Changes to a nanobody against a Pseudomonadota sulfurtransferase

Target, a sulfurtransferase from Pseudomonadota: MVPGRGRGVETVSDESSQLYVAGEPISLDAEGFLVDREHWFPEVAEALADRDGVQLGEDHWWLIEFVRDHHARYGNPPLMRVVVAEYRKRRPDSRGSRDLYRLFPDGPVREACRYGGLPKPDWCI

Starting nanobody, numbered sequentially along its chain: EVQLQESGGGLVQAGGSLRLSCAASGRISRYMYMGWFRQAPGKEREFVAEIMIHAGTTYYADSVKGRFTISRDNAKNTVYLQMNSLKPEDTAVYYCAAGRSSSGEYDYWGQGTQVTVSS

Co-folded model of the target and the binder:
């Protein structure tokens, strides 16, 4: 018996899709990244993660906030090595990248950027 | 629009403790961070503490590290400042503030609550 959830939001687009979050239309590209980053707010991250079957906890949010701050400062995503080092300051018992991939199976930096309304990273970790 | 209301201020002797509360009229989950600032007579407003609403990460001014603890209760839309080992120099009006999404700016402010620490 598969306990998965069905699709809950209808999308109507030829090159992108829309997601409705708190009554606001949020446009996504084919890979699920926001088309207009100015439309992001925290509930958008929750809605994107929900589509993937991911419930955002404090550690997910830490990385989302980290990549958003990094982008604001430097205009690009952080390297995975930098993320692992900073995560270990938060979680000294962390097993490094393994714990981050457990949180974000499709890539910690990539998915944190996607949930955080940021552009797709060039190196997609 | 959200309103922030501080409470829990008062007069306390040095070495004592107080807990400040900041109740928001709306959901605090809409904000990225909330914090506490203080302003003593004749001084500029200064940063005290900040909490990232979703991740729970906290930040403190050096002058209060180890003595003050910021926390939040998302279900009650409230942020707290537990102040221990109070000193006369902590005397100030304490303000709650919230920021939505930018690099450290605070868009919403409470009216303040007076904390007076007697020697």
């Amino acid at each position: 018996m598969v306990p998965g959830r069905g699709r809950g939001v209808e999308t109507v687009s030829d090159e992108s899709s829309q997601l409705y979050v708190a009554g606001e239309p949020i446009s996504l590209d084919a890979e699920g990244f926001l088309v207009d980053r100015e439309h992001w707010f925290p509930e958008v991250a929750e809605a994107l993660a929900d589509r993937d079957g991911v419930q955002l906890g404090e550690d997910h949010w830490w990385l989302i906030e980290f990549v958003r701050d990094h982008h604001a400062r430097y205009g690009n995503p952080p390297l995975m090595r930098v993320v692992v080092a900073e995560y270990r300051k938060r979680r000294p018992d962390s097993r490094g990248s393994r714990d981050l991939y457990r949180l974000f199976p499709d890539g910690p930096v990539r998915e944190a950027c996607r949930y955080g309304g940021l552009p797709k990273p060039d190196w997609c970790i | 629009e959200v309103q922030l209301q501080e409470s829990g201020g008062g007069l306390v002797q040095a070495g004592g403790s107080l807990r400040l509360s900041c109740a928001a009229s709306g959901r605090i989950s809409r904000y990225m961070y909330m914090g506490w600032f203080r302003q003593a007579p004749g001084k500029e407003r200064e940063f005290v503490a900040e909490i990232m609403i979703h991740a729970g990460t906290t930040y403190y001014a050096d002058s209060v590290k180890g003595r003050f603890t910021i926390s939040r209760d998302n279900a009650k839309n409230t942020v707290y400042l537990q102040m221990n080992s109070l000193k006369p120099e902590d005397t100030a009006v304490y303000y709650c503030a919230a920021g939505r999404s930018s690099s450290g700016e605070y868009d919403y402010w409470g009216q303040g609550t007076q904390v007076t620490v007697s020697s």

The structures and effects described here all come from computation, and none has been checked by experiment.

The first step is S102T, in the binder's CDR3, where the serine has no consistent contact with the target. Our model suggests that S102T does not appreciably affect recognition of the target. The threonine grazes target R68, D69 and A72, probably too lightly for its added methyl group to matter. The starting design stays in place.

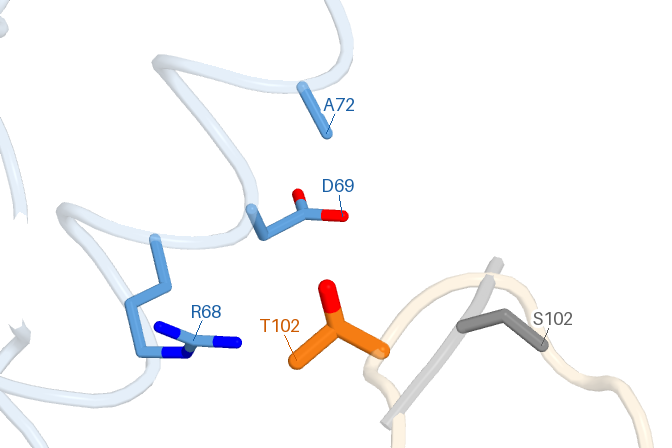
S102T beside target R68, D69 and A72, with the old side chain in gray, the new one in orange and target residues in blue. Dashes in these pictures mark polar contacts in a single prediction; the discussion ignores those that don't recur across predictions.

S103R changes the next CDR3 serine, which also has no settled partner on the target. This variant's predicted engagement with the target intensifies, and it becomes the best design so far. The arginine makes no lasting contact either, although binder M32 now rests against target P42. A positive charge may suit this acidic face of the target, but the contacts do not establish the cause.

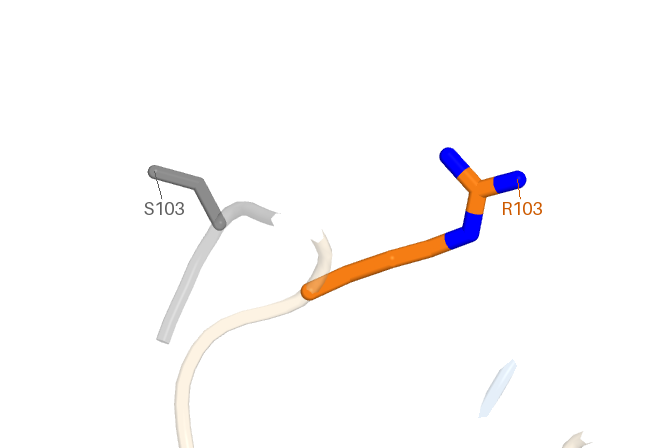
S103R, with the old binder laid onto the new pose and no target residue near enough to draw.

Y31S+R100F changes a CDR1 tyrosine that brushes target P42 and a CDR3 arginine that brushes target F41 and P42. With the pair introduced, predicted affinity falls sharply, and both changes are dropped. The model cannot place this variant reliably, so there are no new contacts to read. Losing either the tyrosine ring or the positive charge could be responsible, as could adding the phenylalanine.

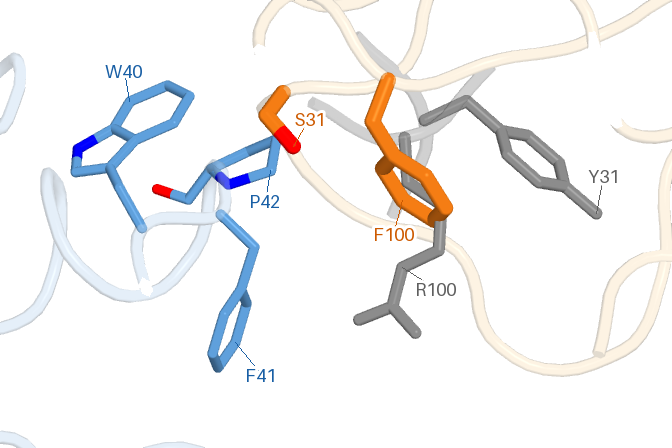
Y31S+R100F laid onto the earlier design's pose, with target W40, F41 and P42.

T57D puts an acid in CDR2, where the threonine lightly touches target W62 and R90. Set against the best design so far, the variant's predicted affinity comes out ahead, and D57 is kept. The aspartate forms a salt bridge with target R90, while binder S29 gains a hydrogen bond to target E43. Turning a marginal contact into a charge pair is the likely benefit.

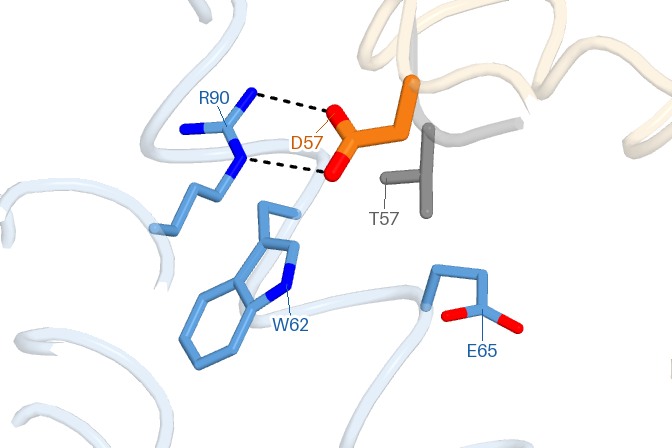
T57D with target W62, E65 and R90.

R30G+Y33F alters CDR1. Binder R30 forms a salt bridge with target E24 and lies against F41 and E43, while binder Y33 leans on target E65 and hydrogen bonds to it. The model suggests that the pair leaves affinity about where it was, so it is not adopted. G30 only skims target P42 and E43, and F33 has no stable contact. The lost interactions may be worth little, as is common for polar contacts exposed to water, or the changes may offset each other.

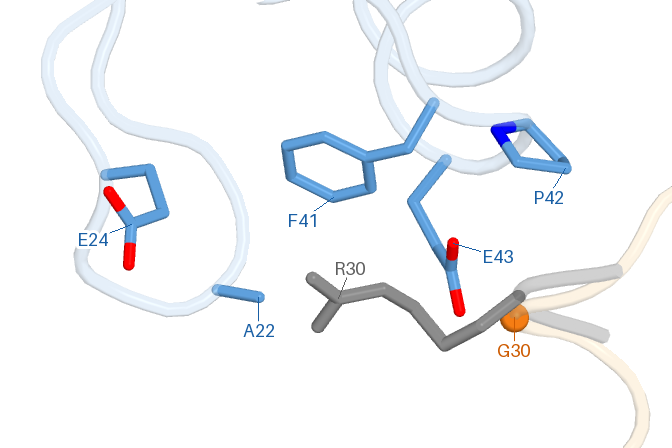
R30G with target A22, E24, F41, P42 and E43.

The binder is next changed by D57E, which lengthens the CDR2 acid paired with target R90. What follows for predicted binding is impairment, so D57 stays. The glutamate keeps the salt bridge and also lies against target W62, but binder S29 loses its hydrogen bond to target E43 and binder M32 loses contact with target W61. Fitting in the extra methylene may shift the binder at the expense of CDR1.

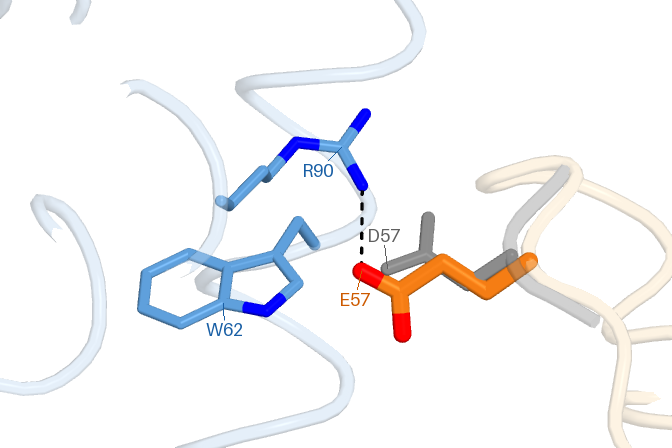
D57E with target W62 and R90.

R30T replaces only the CDR1 arginine that pairs with target E24 and rests on F41 and E43. Our model suggests that R30T makes little difference to recognition of the target, and R30 remains. Like the earlier glycine, threonine just grazes target P42 and E43. With no second change involved, this is better evidence that the arginine's contacts bring little net benefit.

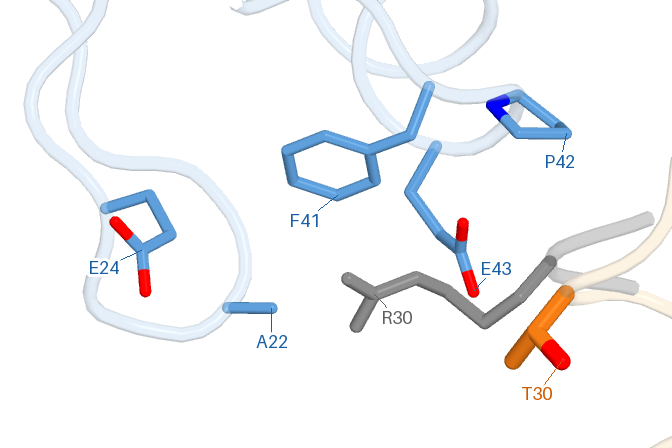
R30T with target A22, E24, F41, P42 and E43.

H54N+R103S changes a CDR2 histidine lying against target P42 and W61, and removes the CDR3 arginine, which by now brushes target E65 and D69. The variant's predicted engagement fades greatly, and it is set aside. No dependable bound arrangement emerges. Undoing the helpful S103R plausibly contributes, and asparagine may cover the target's rings less well than histidine, but the two effects cannot be separated.

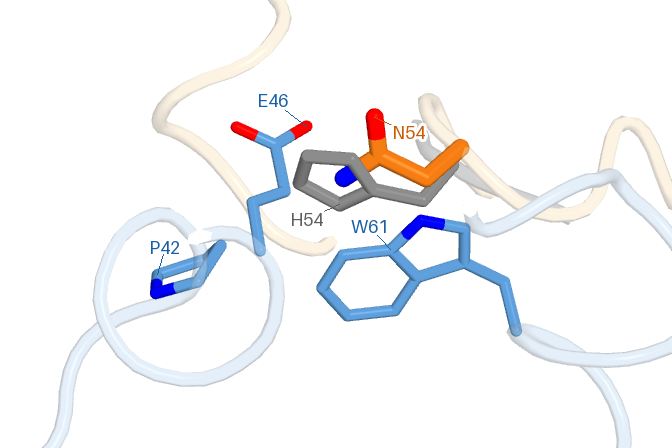
H54N with target P42, E46 and W61.

A55K puts a long, charged side chain in CDR2, where the alanine nestles against target W61 and W62 and its backbone hydrogen bonds to target R90. With A55K introduced, modelled affinity falls steeply, so A55 is retained. The lysine keeps the backbone bond and lies along target W62 and E65, leaving W61. Elsewhere, binder R30, M32 and M52 lose their packing with target F41, W61 and E65, respectively. The space beside the tryptophans seems too tight for lysine, which would explain why the disturbance spreads.

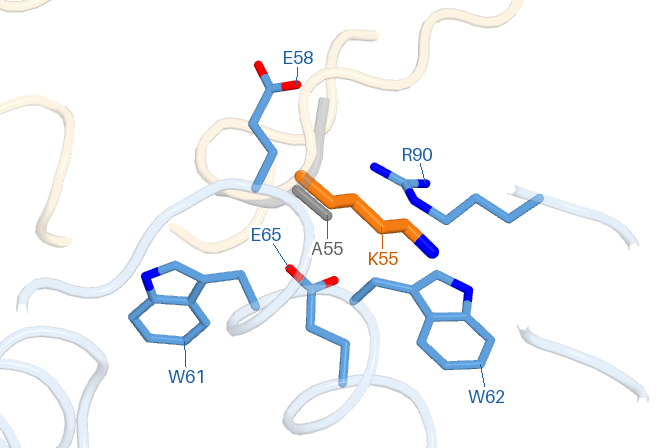
A55K with target E58, W61, W62, E65 and R90.

R30L+D57G replaces the CDR1 arginine paired with target E24 and the CDR2 aspartate paired with target R90. The variant's computed affinity comes out far behind that of the best design so far, and neither change is kept. L30 still lies against target F41 and E43, but G57 holds on to nothing, and binder A55 loses contact with target W62. Since position 30 tolerates other replacements, D57G is the likelier cause, though this step does not isolate it.

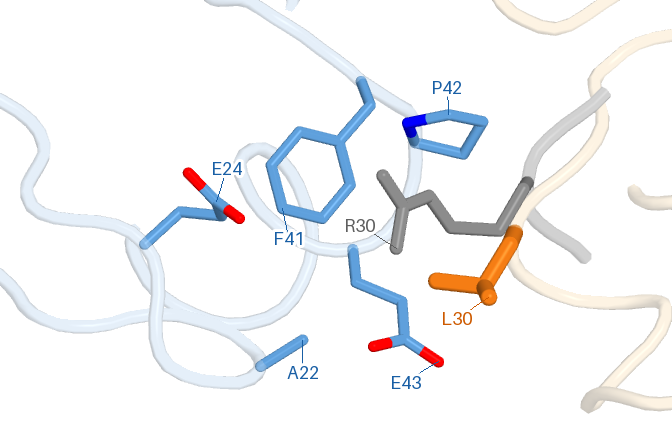
R30L with target A22, E24, F41, P42 and E43.

M32Y+H54Q changes the CDR1 methionine that sits among target W40, P42, W61 and E65, along with the CDR2 histidine on target P42 and W61. The model suggests that the pair leaves affinity lower than before, and it is dropped. Q54 keeps the histidine's partners, while Y32 gains a hydrogen bond to target R68 but loses W61. Binder R100 settles against target F41, binder R30 leaves it, and binder S29 loses its bond to target E43. A rigid ring may fit less well than flexible methionine, although the glutamine could also contribute.

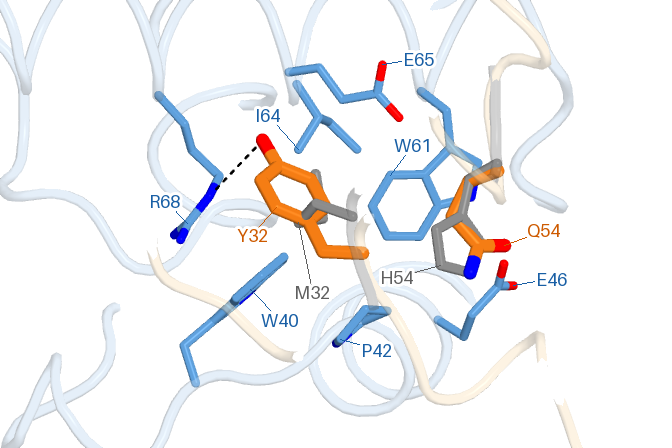
M32Y+H54Q with target W40, P42, E46, W61, I64, E65 and R68.

The binder is changed by D57Y, which puts an aromatic ring in place of the CDR2 acid facing target R90. The predicted result is weaker binding, and D57 stays. The tyrosine lies against target W62 and R90 and hydrogen bonds to both, but the salt bridge is gone and binder A55 no longer meets W62. The added contacts apparently do not repay those losses.

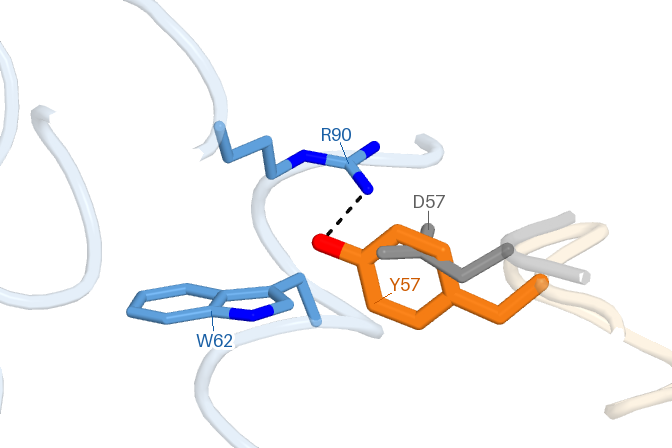
D57Y with target W62 and R90.

A55L+D57T enlarges the CDR2 alanine beside target W61 and W62 and returns the partner of target R90 to threonine. Our model suggests that the pair severely hinders recognition of the target, so it is discarded. The variant's position on the target is too uncertain to describe. Threonine has already fared worse than aspartate here, but earlier designs dock with it, which hints that leucine adds crowding at the tryptophans.

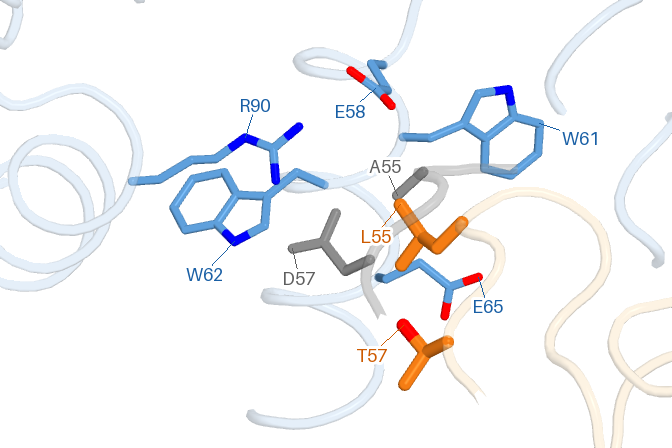
A55L+D57T with target E58, W61, W62, E65 and R90.

D57N swaps the CDR2 aspartate that pairs with target R90 for a neutral amide of nearly the same shape. The variant's engagement with the target is predicted to fade, and D57 is again retained. Asparagine still hydrogen bonds to R90 but cannot form a salt bridge. Taken with the other replacements here, this suggests that the position needs both a negative charge and a short reach.

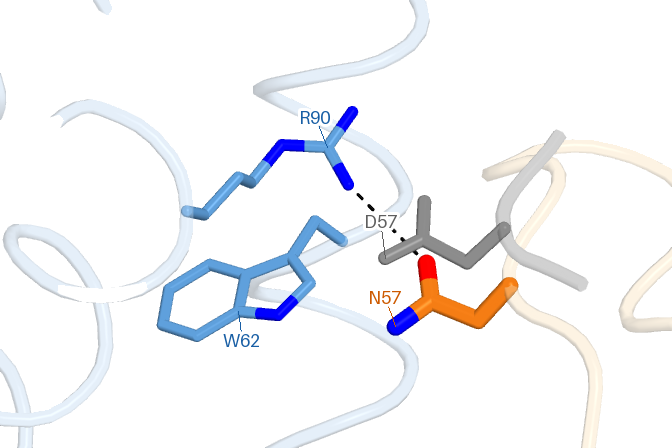
D57N with target W62 and R90.

Y31I+S101K changes the CDR1 tyrosine that grazes target P42 and a CDR3 serine that grazes target R68. With the pair introduced, predicted affinity rises, and both are carried forward. I31 has no regular contact, whereas K101 hydrogen bonds to the backbone of target E38. Binder R27 loses a salt bridge with target E43. The lysine's reach and charge offer a plausible explanation, but neither change is tested alone.

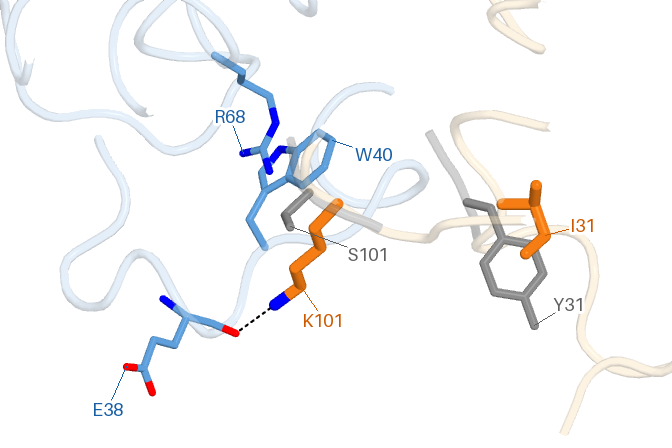
Y31I+S101K with target E38, W40 and R68.

H54R+S102T changes the CDR2 histidine, now resting on target W61, and the CDR3 serine that has no consistent partner. The variant's modelled affinity comes out ahead of the best design so far, and both changes are kept. R54 lies across target P42 and W61, and T102 brushes target R68 and A72. Because S102T alone makes little difference in the starting design, the arginine is the likelier contributor, perhaps by covering the rings while bringing positive charge to an acidic surface.

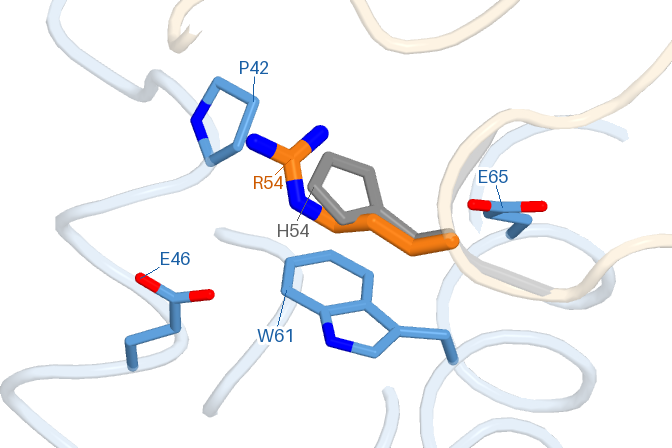
H54R with target P42, E46, W61 and E65.

M52S shortens a CDR2 methionine that lies against target E65. The model suggests that M52S leaves affinity higher than before, and it is adopted. The serine hydrogen bonds to E65. That same glutamate gains packing from binder Y33 and a salt bridge from binder R103, and binder K101 adds a hydrogen bond to the backbone of target W40. A small hydroxyl probably suits the carboxylate better than a greasy chain does, and leaves room for neighbors to approach.

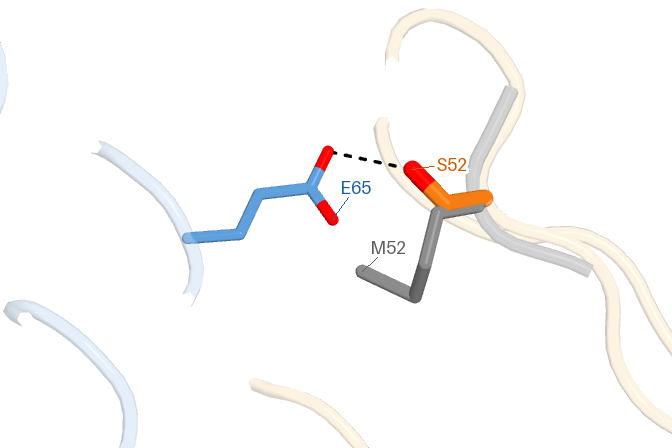
M52S with target E65.

The best design overall carries Y31I+M52S+H54R+T57D+S101K+S102T+S103R. It is predicted to bind far better than the starting nanobody, and its interface is modelled with confidence.

Its sequence: EVQLQESGGGLVQAGGSLRLSCAASGRISRIMYMGWFRQAPGKEREFVAEISIRAGDTYYADSVKGRFTISRDNAKNTVYLQMNSLKPEDTAVYYCAAGRKTRGEYDYWGQGTQVTVSS

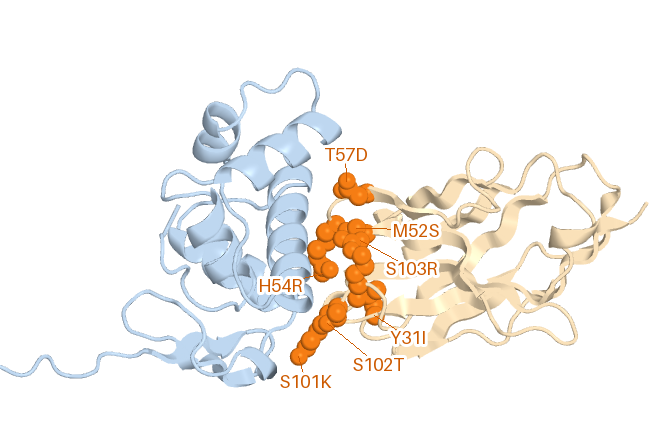
The whole final complex, with the target in pale blue, the binder in pale orange and side chains that differ from the start as orange spheres.

The predictions favor a binder that fits closely over target W40, P42, W61 and W62 and matches the charges around them. In CDR2, that means a small alanine at 55 against the tryptophans, a short acid at 57 for target R90, and a small hydrogen bond donor at 52 for target E65. Arginine suits 54, where in the final complex it covers target P42 and W61 and forms a salt bridge with E46. In CDR1, flexible M32 spans the target's ring-rich patch and appears worth keeping.

Around that core, the favored designs meet the target's acids with basic and polar side chains. Binder R103 pairs with target E65, framework R72 pairs with target E58, and binder S29 hydrogen bonds to target E43, while binder K101 reaches the target backbone at E38 and W40. Binder R30 appears replaceable despite its salt bridges, and serine and threonine look about equal at 102. The predictions argue against bulk at 55 and against neutral or longer side chains at 57. They also disfavor Y31S+R100F, H54N+R103S and M32Y+H54Q, though only as pairs.